Side-chain preferences of a minibinder against an IrrE N-terminal-like domain

A glutamine on one strand of the target offers a hydrogen-bonding amide amid leucine and isoleucine side chains. It marks a partly hydrophobic site, bordered by charged residues, on an IrrE N-terminal-like domain-containing protein from unclassified Candidatus Absconditabacteria.

The target sequence, possibly one domain of that protein, is: MKKSKNLIPHTEIVHHPVGLTEYRLRTETFRQFLQVFVGDIGESRHKAFFEELGLSEVEYDLGGFYSKELKYTNIIRLRSYSLNTLIHELTHFIAHQCVVIGCEFTEEIPAYITEEVFSKLMILGNGKFRVRKEYYLE

The starting design is an 89-residue minibinder: SFFDRFSRNMTKREFLRAQDEMDRFLGRFVDASERRGNREFFRKFKYLRYLVRTLDPDFPGANDFFFFLLDLLRDLIEEYEEDERRRRR

Predicted complex (target, then binder):
């Protein structure tokens, strides 16, 4: 499909044979790099996969996870296409961007970054991210 | 130096060669950090190498992203060398 390849600059979708889908995007505003991994491949395969990538600190135990890795690189890992969990982890990412930029979370800049990243993820996810029944923050 | 050899306006063929060159250069730091037992930088060099290897030359902005990764590599090497100096006795 043409739209996913050419309509959103600085984005990519990588389908890993192990059963994870990786969404990559760079923010226009501050050139931050965000990777969002989605899928549940079980703890053993998770550990092997992320260890091989040099991301052994990406935890499996929670439904969602956020970490800063290299300068300007950020990881979100989700076990499912829960929009609730995505928004939870995305909030950590935006709060970290405020620290990087030196602005307050209540300012306009983080609002625009949130709008950009959320919109891009919704388009890349192509309807897969949905609100789920209430469950614990995982 | 390695960091000065790349043009901003690479063709796809040049990009693939540059990508391979950065991958091999990174491989030296992956190996060196492993030999030194520096687990933190071994992990970080492996991760950056993953990003380099999986960069799609047909992806819009691939050239800009290549230079983003190149800047990260420069910074990571500087940090690694400083860390290694501190670890000497």
């Amino acid at each position: 499909m043409k739209k996913s390849k050419n309509l959103i600059p600085h984005t990519e979708i990588v389908h890993h044979p192990v059963g994870l889908t990786e969404y990559r995007l760079r923010t226009e505003t501050f050139r931050q790099f965000l990777q969002v991994f989605v899928g549940d491949i079980g703890e053993s395969r998770h550990k092997a996969f992320f260890e091989e990538l040099g991301l052994s600190e990406v935890e499996y135990d929670l439904g969602g996870f956020y970490s800063k890795e290299l300068k300007y690189t950020n990881i979100i890992r989700l076990r499912s296409y829960s929009l609730n969990t995505l928004i939870h982890e995305l909030t950590h990412f935006i709060a970290h961007q405020c620290v990087v930029i030196g602005c307050e979370f209540t300012e306009e800049i983080p609002a625009y970054i949130t709008e950009e990243v959320f919109s891009k993820l919704m388009i890349l996810g192509n309807g897969k991210f949905r609100v789920r029944k209430e469950y614990y923050l995982e | 130096s390695f960091f000065d050899r790349f043009s901003r306006n690479m063709t796809k063929r040049e990009f693939l060669r540059a990508q391979d060159e950065m991958d091999r250069f990174l491989g030296r730091f992956v190996d060196a950090s492993e030999r030194r037992g520096n687990r933190e930088f071994f992990r970080k060099f492996k991760y950056l190498r993953y990003l380099v290897r999986t960069l799609d030359p047909d992806f819009p902005g691939a050239n800009d992203f290549f230079f983003f990764l190149l800047d990260l590599l420069r910074d990571l090497i500087e940090e690694y060398e400083e860390d290694e100096r501190r670890r000497r006795r």

The binder meets the target through its second and third helices and the loop between them. All structures and outcomes here come from computation, and none has been measured in a laboratory. Each candidate is made from, and compared with, the best design so far, called the reference.

The first candidate, Y47M+T54Q, comes out far behind in the prediction. Both mutations lie in helix 2. In the reference, binder Tyr47 hydrogen-bonds to target Gln35 and nestles among target residues including Leu55, Leu70 and Ile75, while binder Thr54 hydrogen-bonds to target Arg24. The candidate cannot be placed reliably on the target, so its new contacts are unknown, and this pair alone does not show which mutation is responsible.

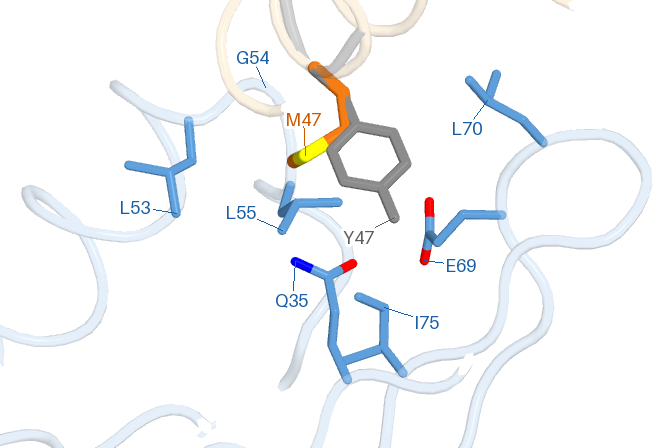
Y47M laid onto the earlier design's pose, with the old side chain gray, the new one orange and target residues, including Gln35, Leu55 and Leu70, blue. In every panel, a dashed line is a polar contact in that particular model; the discussion ignores those that don't recur across predictions.

Y47M+L51I is predicted to be severely damaging. Besides removing the tyrosine, it puts a β-branched residue in place of binder Leu51, which rests against target Phe33 from helix 2. Again no dependable binding geometry emerges. Suspicion falls on the shared Y47M, although neither pair isolates it.

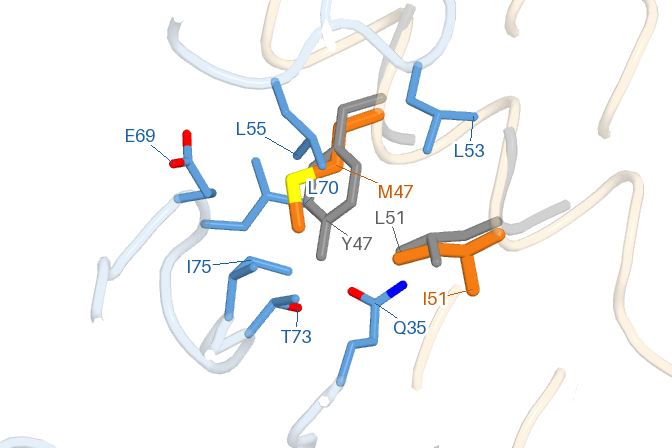
Y47M+L51I, with target Gln35, Leu53, Leu55, Leu70 and Ile75.

With Q19R+G61W, the design is expected to be a stronger binder. Position 19, in helix 1, makes no lasting target contact as either glutamine or arginine. In the binder's loop, Gly61 only grazes target His10, whereas tryptophan lies along the target from Leu7 to Thr11. Binder Thr54 loses a backbone hydrogen bond to target Arg24. The surface covered by the broad indole ring is the likelier source of the gain, though the mutations are not tested apart. Both are carried into the new reference.

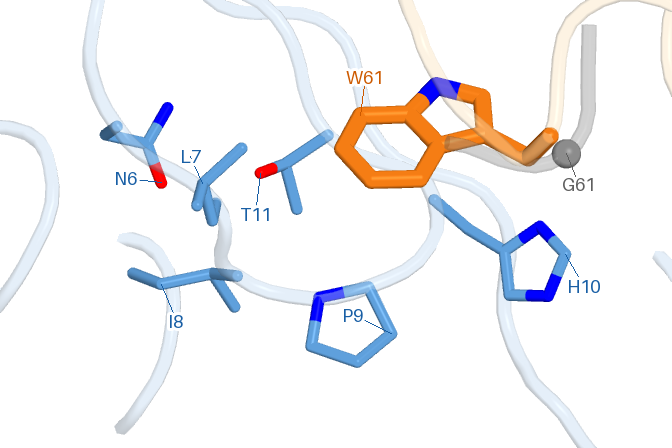
G61W beside the target segment from Asn6 to Thr11.

T54I leaves the design far behind in the prediction. Binder Thr54 touches target Met1 and hydrogen-bonds to target Arg24; isoleucine merely leans on the arginine. Both side chains are β-branched, which suggests that the cost comes from trading a hydroxyl for nonpolar bulk beside a charged group.

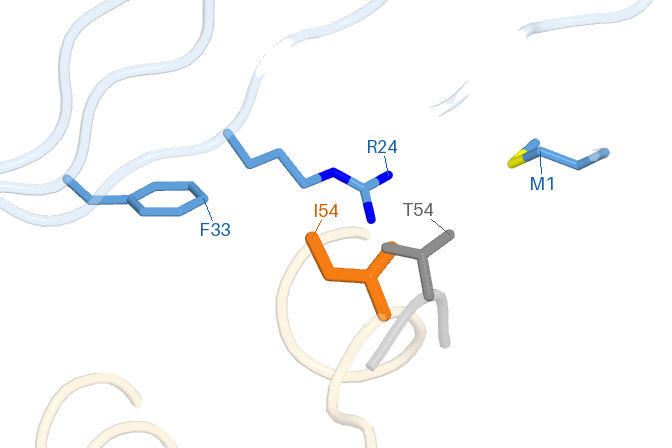
T54I, with target Met1, Arg24 and Phe33.

Y47M on its own is expected to give a much weaker binder, and the model finds no reliable placement for it. This mutation could therefore account for both earlier losses in which it took part. Methionine is hydrophobic, but it presumably cannot replace a rigid ring that fills the space by target Leu55, Leu70 and Ile75 while presenting a hydroxyl to Gln35.

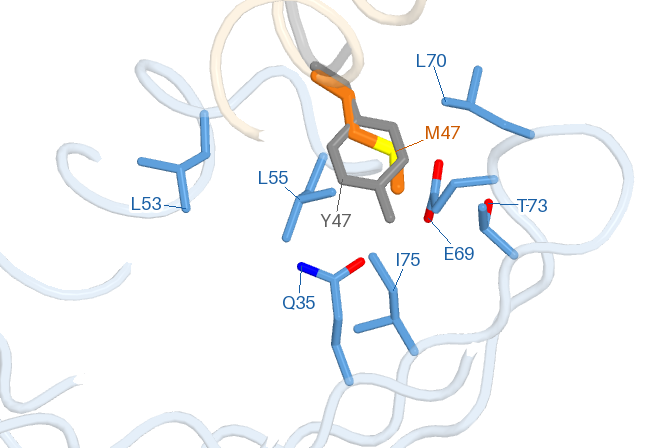
Y47M among target Gln35, Leu55, Leu70, Thr73 and Ile75.

In helix 3, L72E is predicted to be tolerated, with no clear change. The binder's leucine lies against target Lys71. Glutamate contacts both Lys71 and Tyr72 of the target and hydrogen-bonds to their backbone. The cost of taking a carboxylate partly out of water may offset these bonds, and the reference stays as it is.

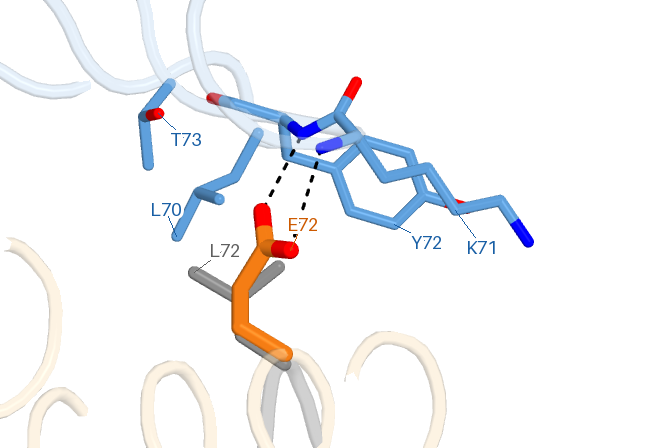
L72E beside target Leu70, Lys71, Tyr72 and Thr73.

The candidate L48M+D56L comes out behind in the prediction. Binder position 48, in helix 2, touches target Leu70 with either side chain. In the loop, leucine replaces an aspartate that sits close to the like-charged target Glu12, and it packs against that glutamate. Removing a repulsion looks helpful, but binder Trp61 also loses contact with target Thr11. The contacts do not clearly explain the result.

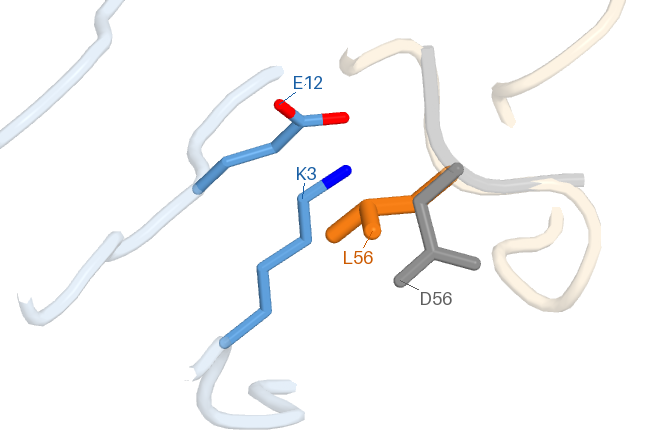
D56L, with target Lys3 and Glu12.

R43M+D58L is predicted to be very damaging. In the current reference, Arg43 of helix 2 forms a salt bridge with target Glu57, which methionine exchanges for packing against target Glu51, Gly54 and Ser56. In the binder's loop, Asp58 rests on target Lys3, which leucine scarcely reaches. Each mutation removes a charge near an opposite one, so lost electrostatic attraction at either position is a plausible cause.

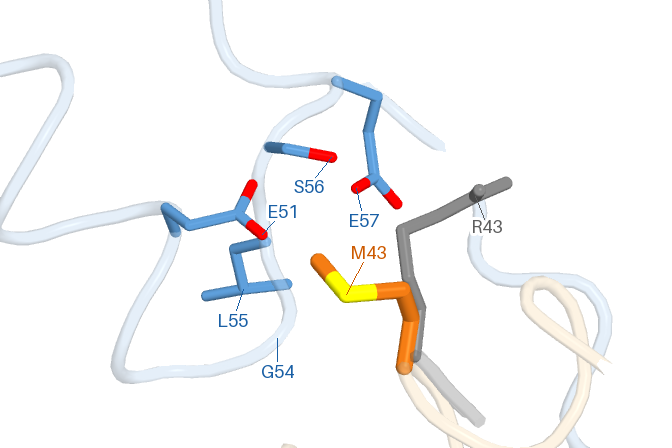
R43M, with target Glu51, Gly54, Ser56 and Glu57.

A design carrying Y47K is expected to be a far weaker binder. No trustworthy complex is obtained. Lysine probably suits the tyrosine's place poorly because it brings a flexible, charged chain among the target's leucines, even with target Glu69 nearby.

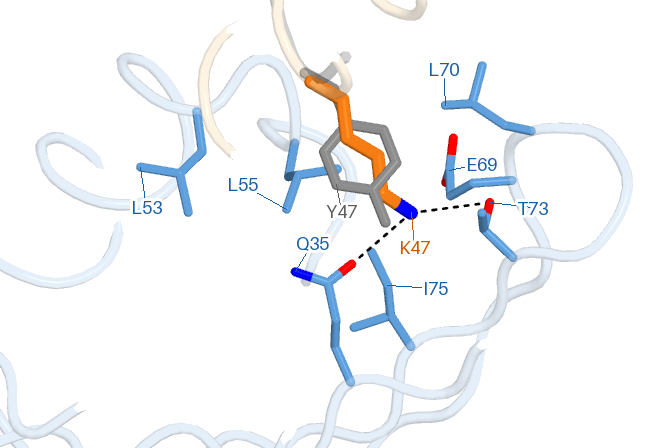
Y47K among target Gln35, Leu55, Glu69 and Leu70.

R43Y+Y47H falls behind the reference in the prediction. Binder Tyr43 hydrogen-bonds to target Glu51 in place of the salt bridge to Glu57. Binder His47 keeps the hydrogen bond to target Gln35, but its smaller ring no longer reaches Glu69, Leu70 or Ile75. The salt bridge from binder Asp64 to target Arg26 also disappears. A polar ring may thus do part of the tyrosine's job, although the second mutation clouds that reading.

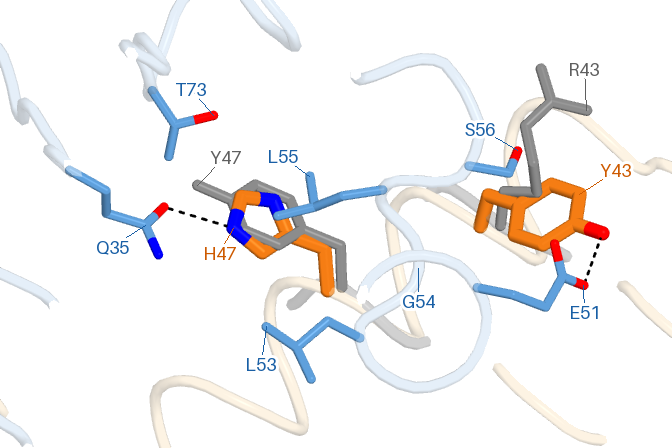
R43Y+Y47H, with target Gln35, Glu51, Gly54, Leu55 and Thr73.

Y50V+D75E is predicted to be highly damaging. Binder Tyr50 reaches from helix 2 to hydrogen-bond with target His16, Glu22 and Arg24, whereas valine retains only the contact with target Leu53. In helix 3, glutamate at position 75 preserves the aspartate's salt bridge to target Lys71. The loss of the tyrosine's polar network is therefore the more likely explanation.

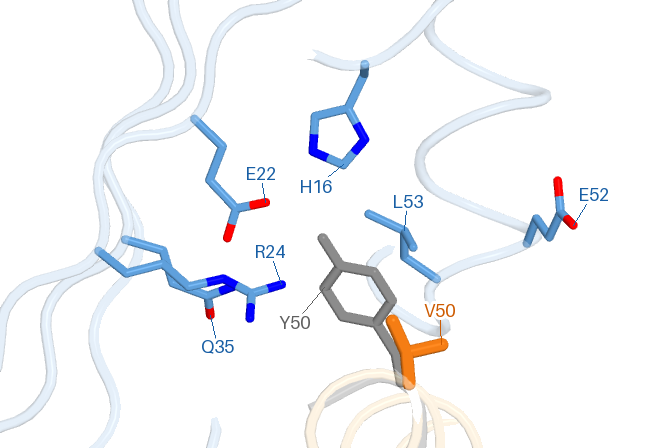
Y50V, with target His16, Glu22, Arg24 and Leu53.

R43N+T54S comes out about level in the prediction and is not kept. Binder Asn43 still touches target Gly54 but lacks the salt bridge to Glu57. Binder Ser54 preserves the hydrogen bond to target Arg24 and adds a backbone hydrogen bond with target Lys3. Set beside T54I, this supports a role for the small hydroxyl side chain. It also suggests that the arginine's salt bridge is dispensable, or can be compensated.

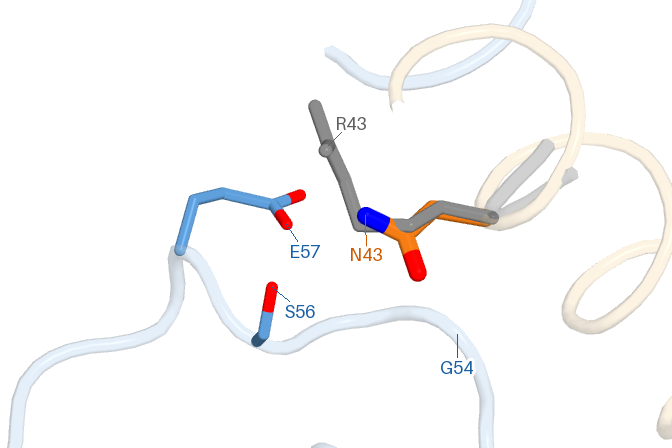
R43N beside target Gly54, Ser56 and Glu57.

Y50I is expected to make a much weaker binder, and its position on the target is left uncertain. As a single mutation, it shows that the prediction is sensitive to binder Tyr50 itself. Like valine, isoleucine lacks the reach and the hydroxyl that appear necessary to engage target His16, Glu22 and Arg24.

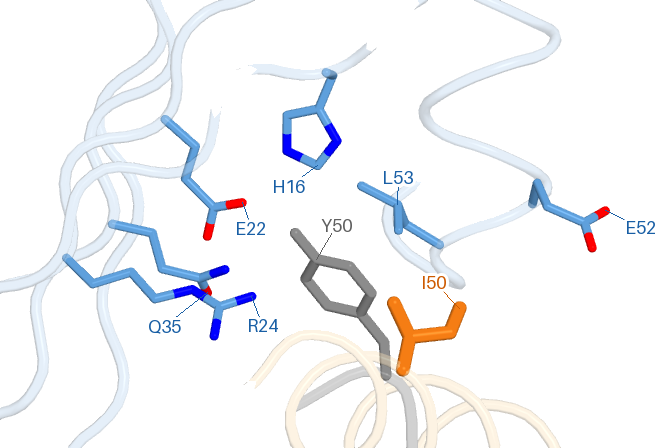
Y50I, with target His16, Glu22, Arg24 and Leu53.

The pair R43M+F65N is predicted to be damaging. Binder Met43 again gives up the salt bridge to target Glu57. In helix 3, Phe65 lies against target Arg26 and Phe33, and asparagine trades this packing for a hydrogen bond to Arg26. Binder Trp61 also slips off target Thr11. The loss cannot be assigned to either mutation alone.

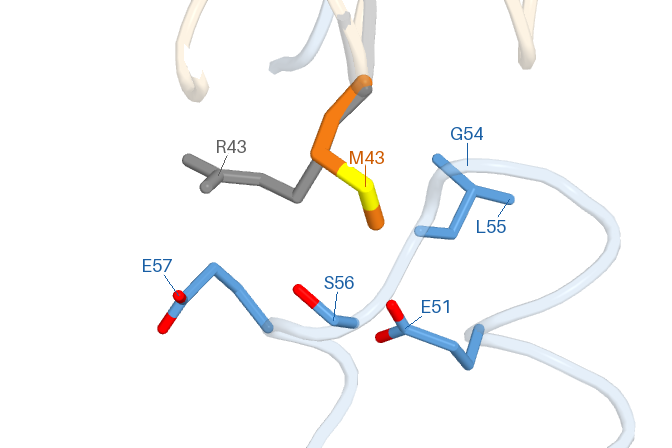
R43M beside target Glu51 and the segment from Gly54 to Glu57.

F59L comes out ahead in the prediction and is carried forward. In the reference, this binder loop residue rests against target Glu12, and leucine does the same. A smaller side chain may fit more easily in a loop that now holds Trp61, but the contacts themselves do not explain the gain.

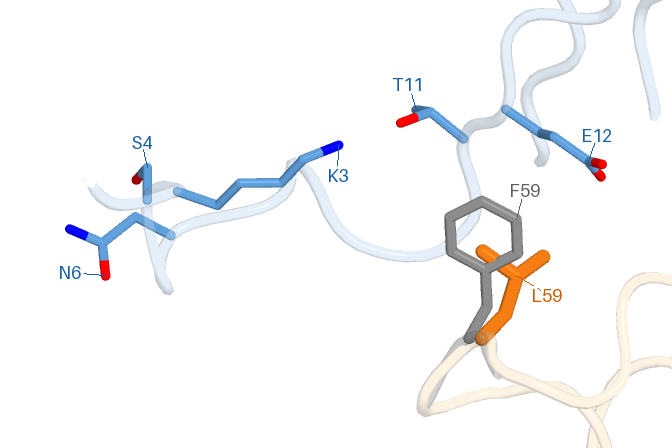
F59L, with target Lys3, Asn6, Thr11 and Glu12.

L72I is predicted to be tolerated, leaving the design about where it was. Binder Leu72 now touches target Tyr72, and isoleucine keeps that contact while also reaching target Leu70. The added packing brings no evident benefit, and the reference is unchanged.

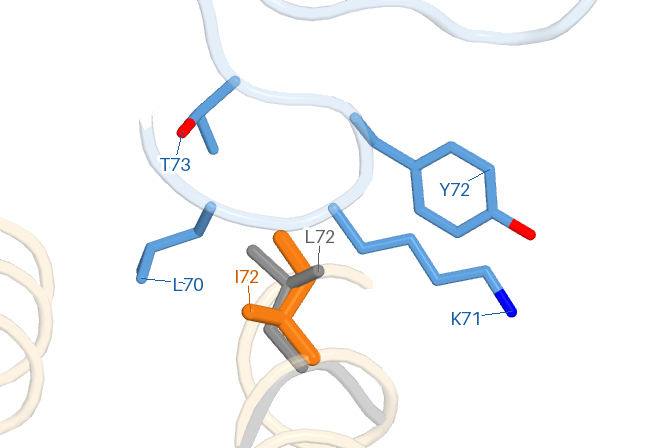
L72I beside target Leu70, Lys71, Tyr72 and Thr73.

F65Q+L72I is predicted to be advantageous and becomes the reference. Binder Gln65 replaces the phenylalanine's packing against target Arg26 and Phe33 with a hydrogen bond to Arg26, while binder Ile72 again touches target Leu70 and Tyr72. Since L72I alone changes little, the gain probably comes from F65Q or from the combination. Asparagine makes a similar bond in a candidate that falls behind, a difference that could reflect its shorter reach or the accompanying R43M.

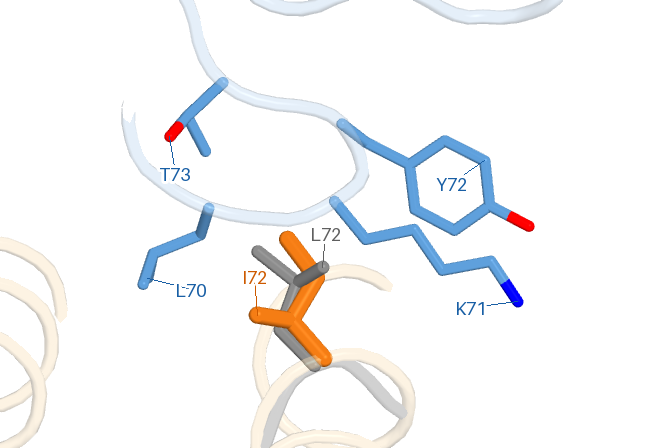
L72I, with the target segment from Leu70 to Thr73.

This last candidate, Q19R+F59L+G61W+F65Q+L72I relative to the start, is the best overall. Its interface is modelled with confidence, and it is expected to be a far stronger binder than the starting design.

Its sequence is: SFFDRFSRNMTKREFLRARDEMDRFLGRFVDASERRGNREFFRKFKYLRYLVRTLDPDLPWANDQFFFLLDILRDLIEEYEEDERRRRR

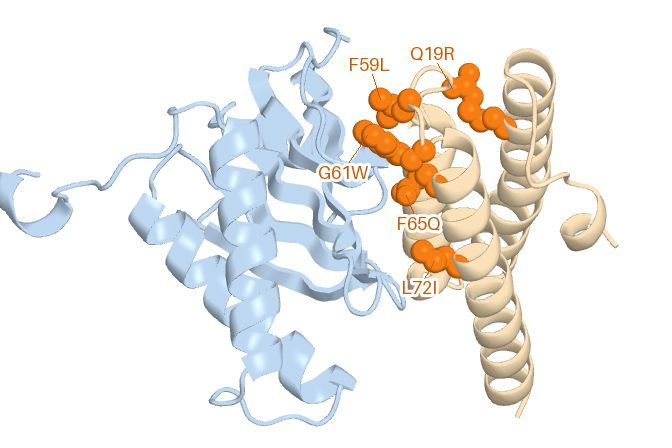
The whole final complex, with the target pale blue, the binder pale orange and the side chains that differ from the start as orange spheres.

Against this target, the predictions favor an interface built on the tyrosines of helix 2. Binder Tyr47 combines ring packing with a hydrogen bond to target Gln35, and binder Tyr50 engages target His16, Glu22 and Arg24. Nearby, position 54 appears to need threonine or serine facing target Arg24. In the binder's loop, they favor leucine at 59 and, probably, a large aromatic at 61 to cover target Ile8 to Thr11. In helix 3, glutamine at 65 facing target Arg26 does well alongside isoleucine at 72, a position that also accepts leucine or glutamate.

The predictions disfavor methionine or lysine at binder position 47, branched aliphatic residues at 50 and isoleucine at 54. On the less certain evidence of paired mutations, they also argue against replacing the binder's charged residues at 43, 56 and 58 with hydrophobic ones.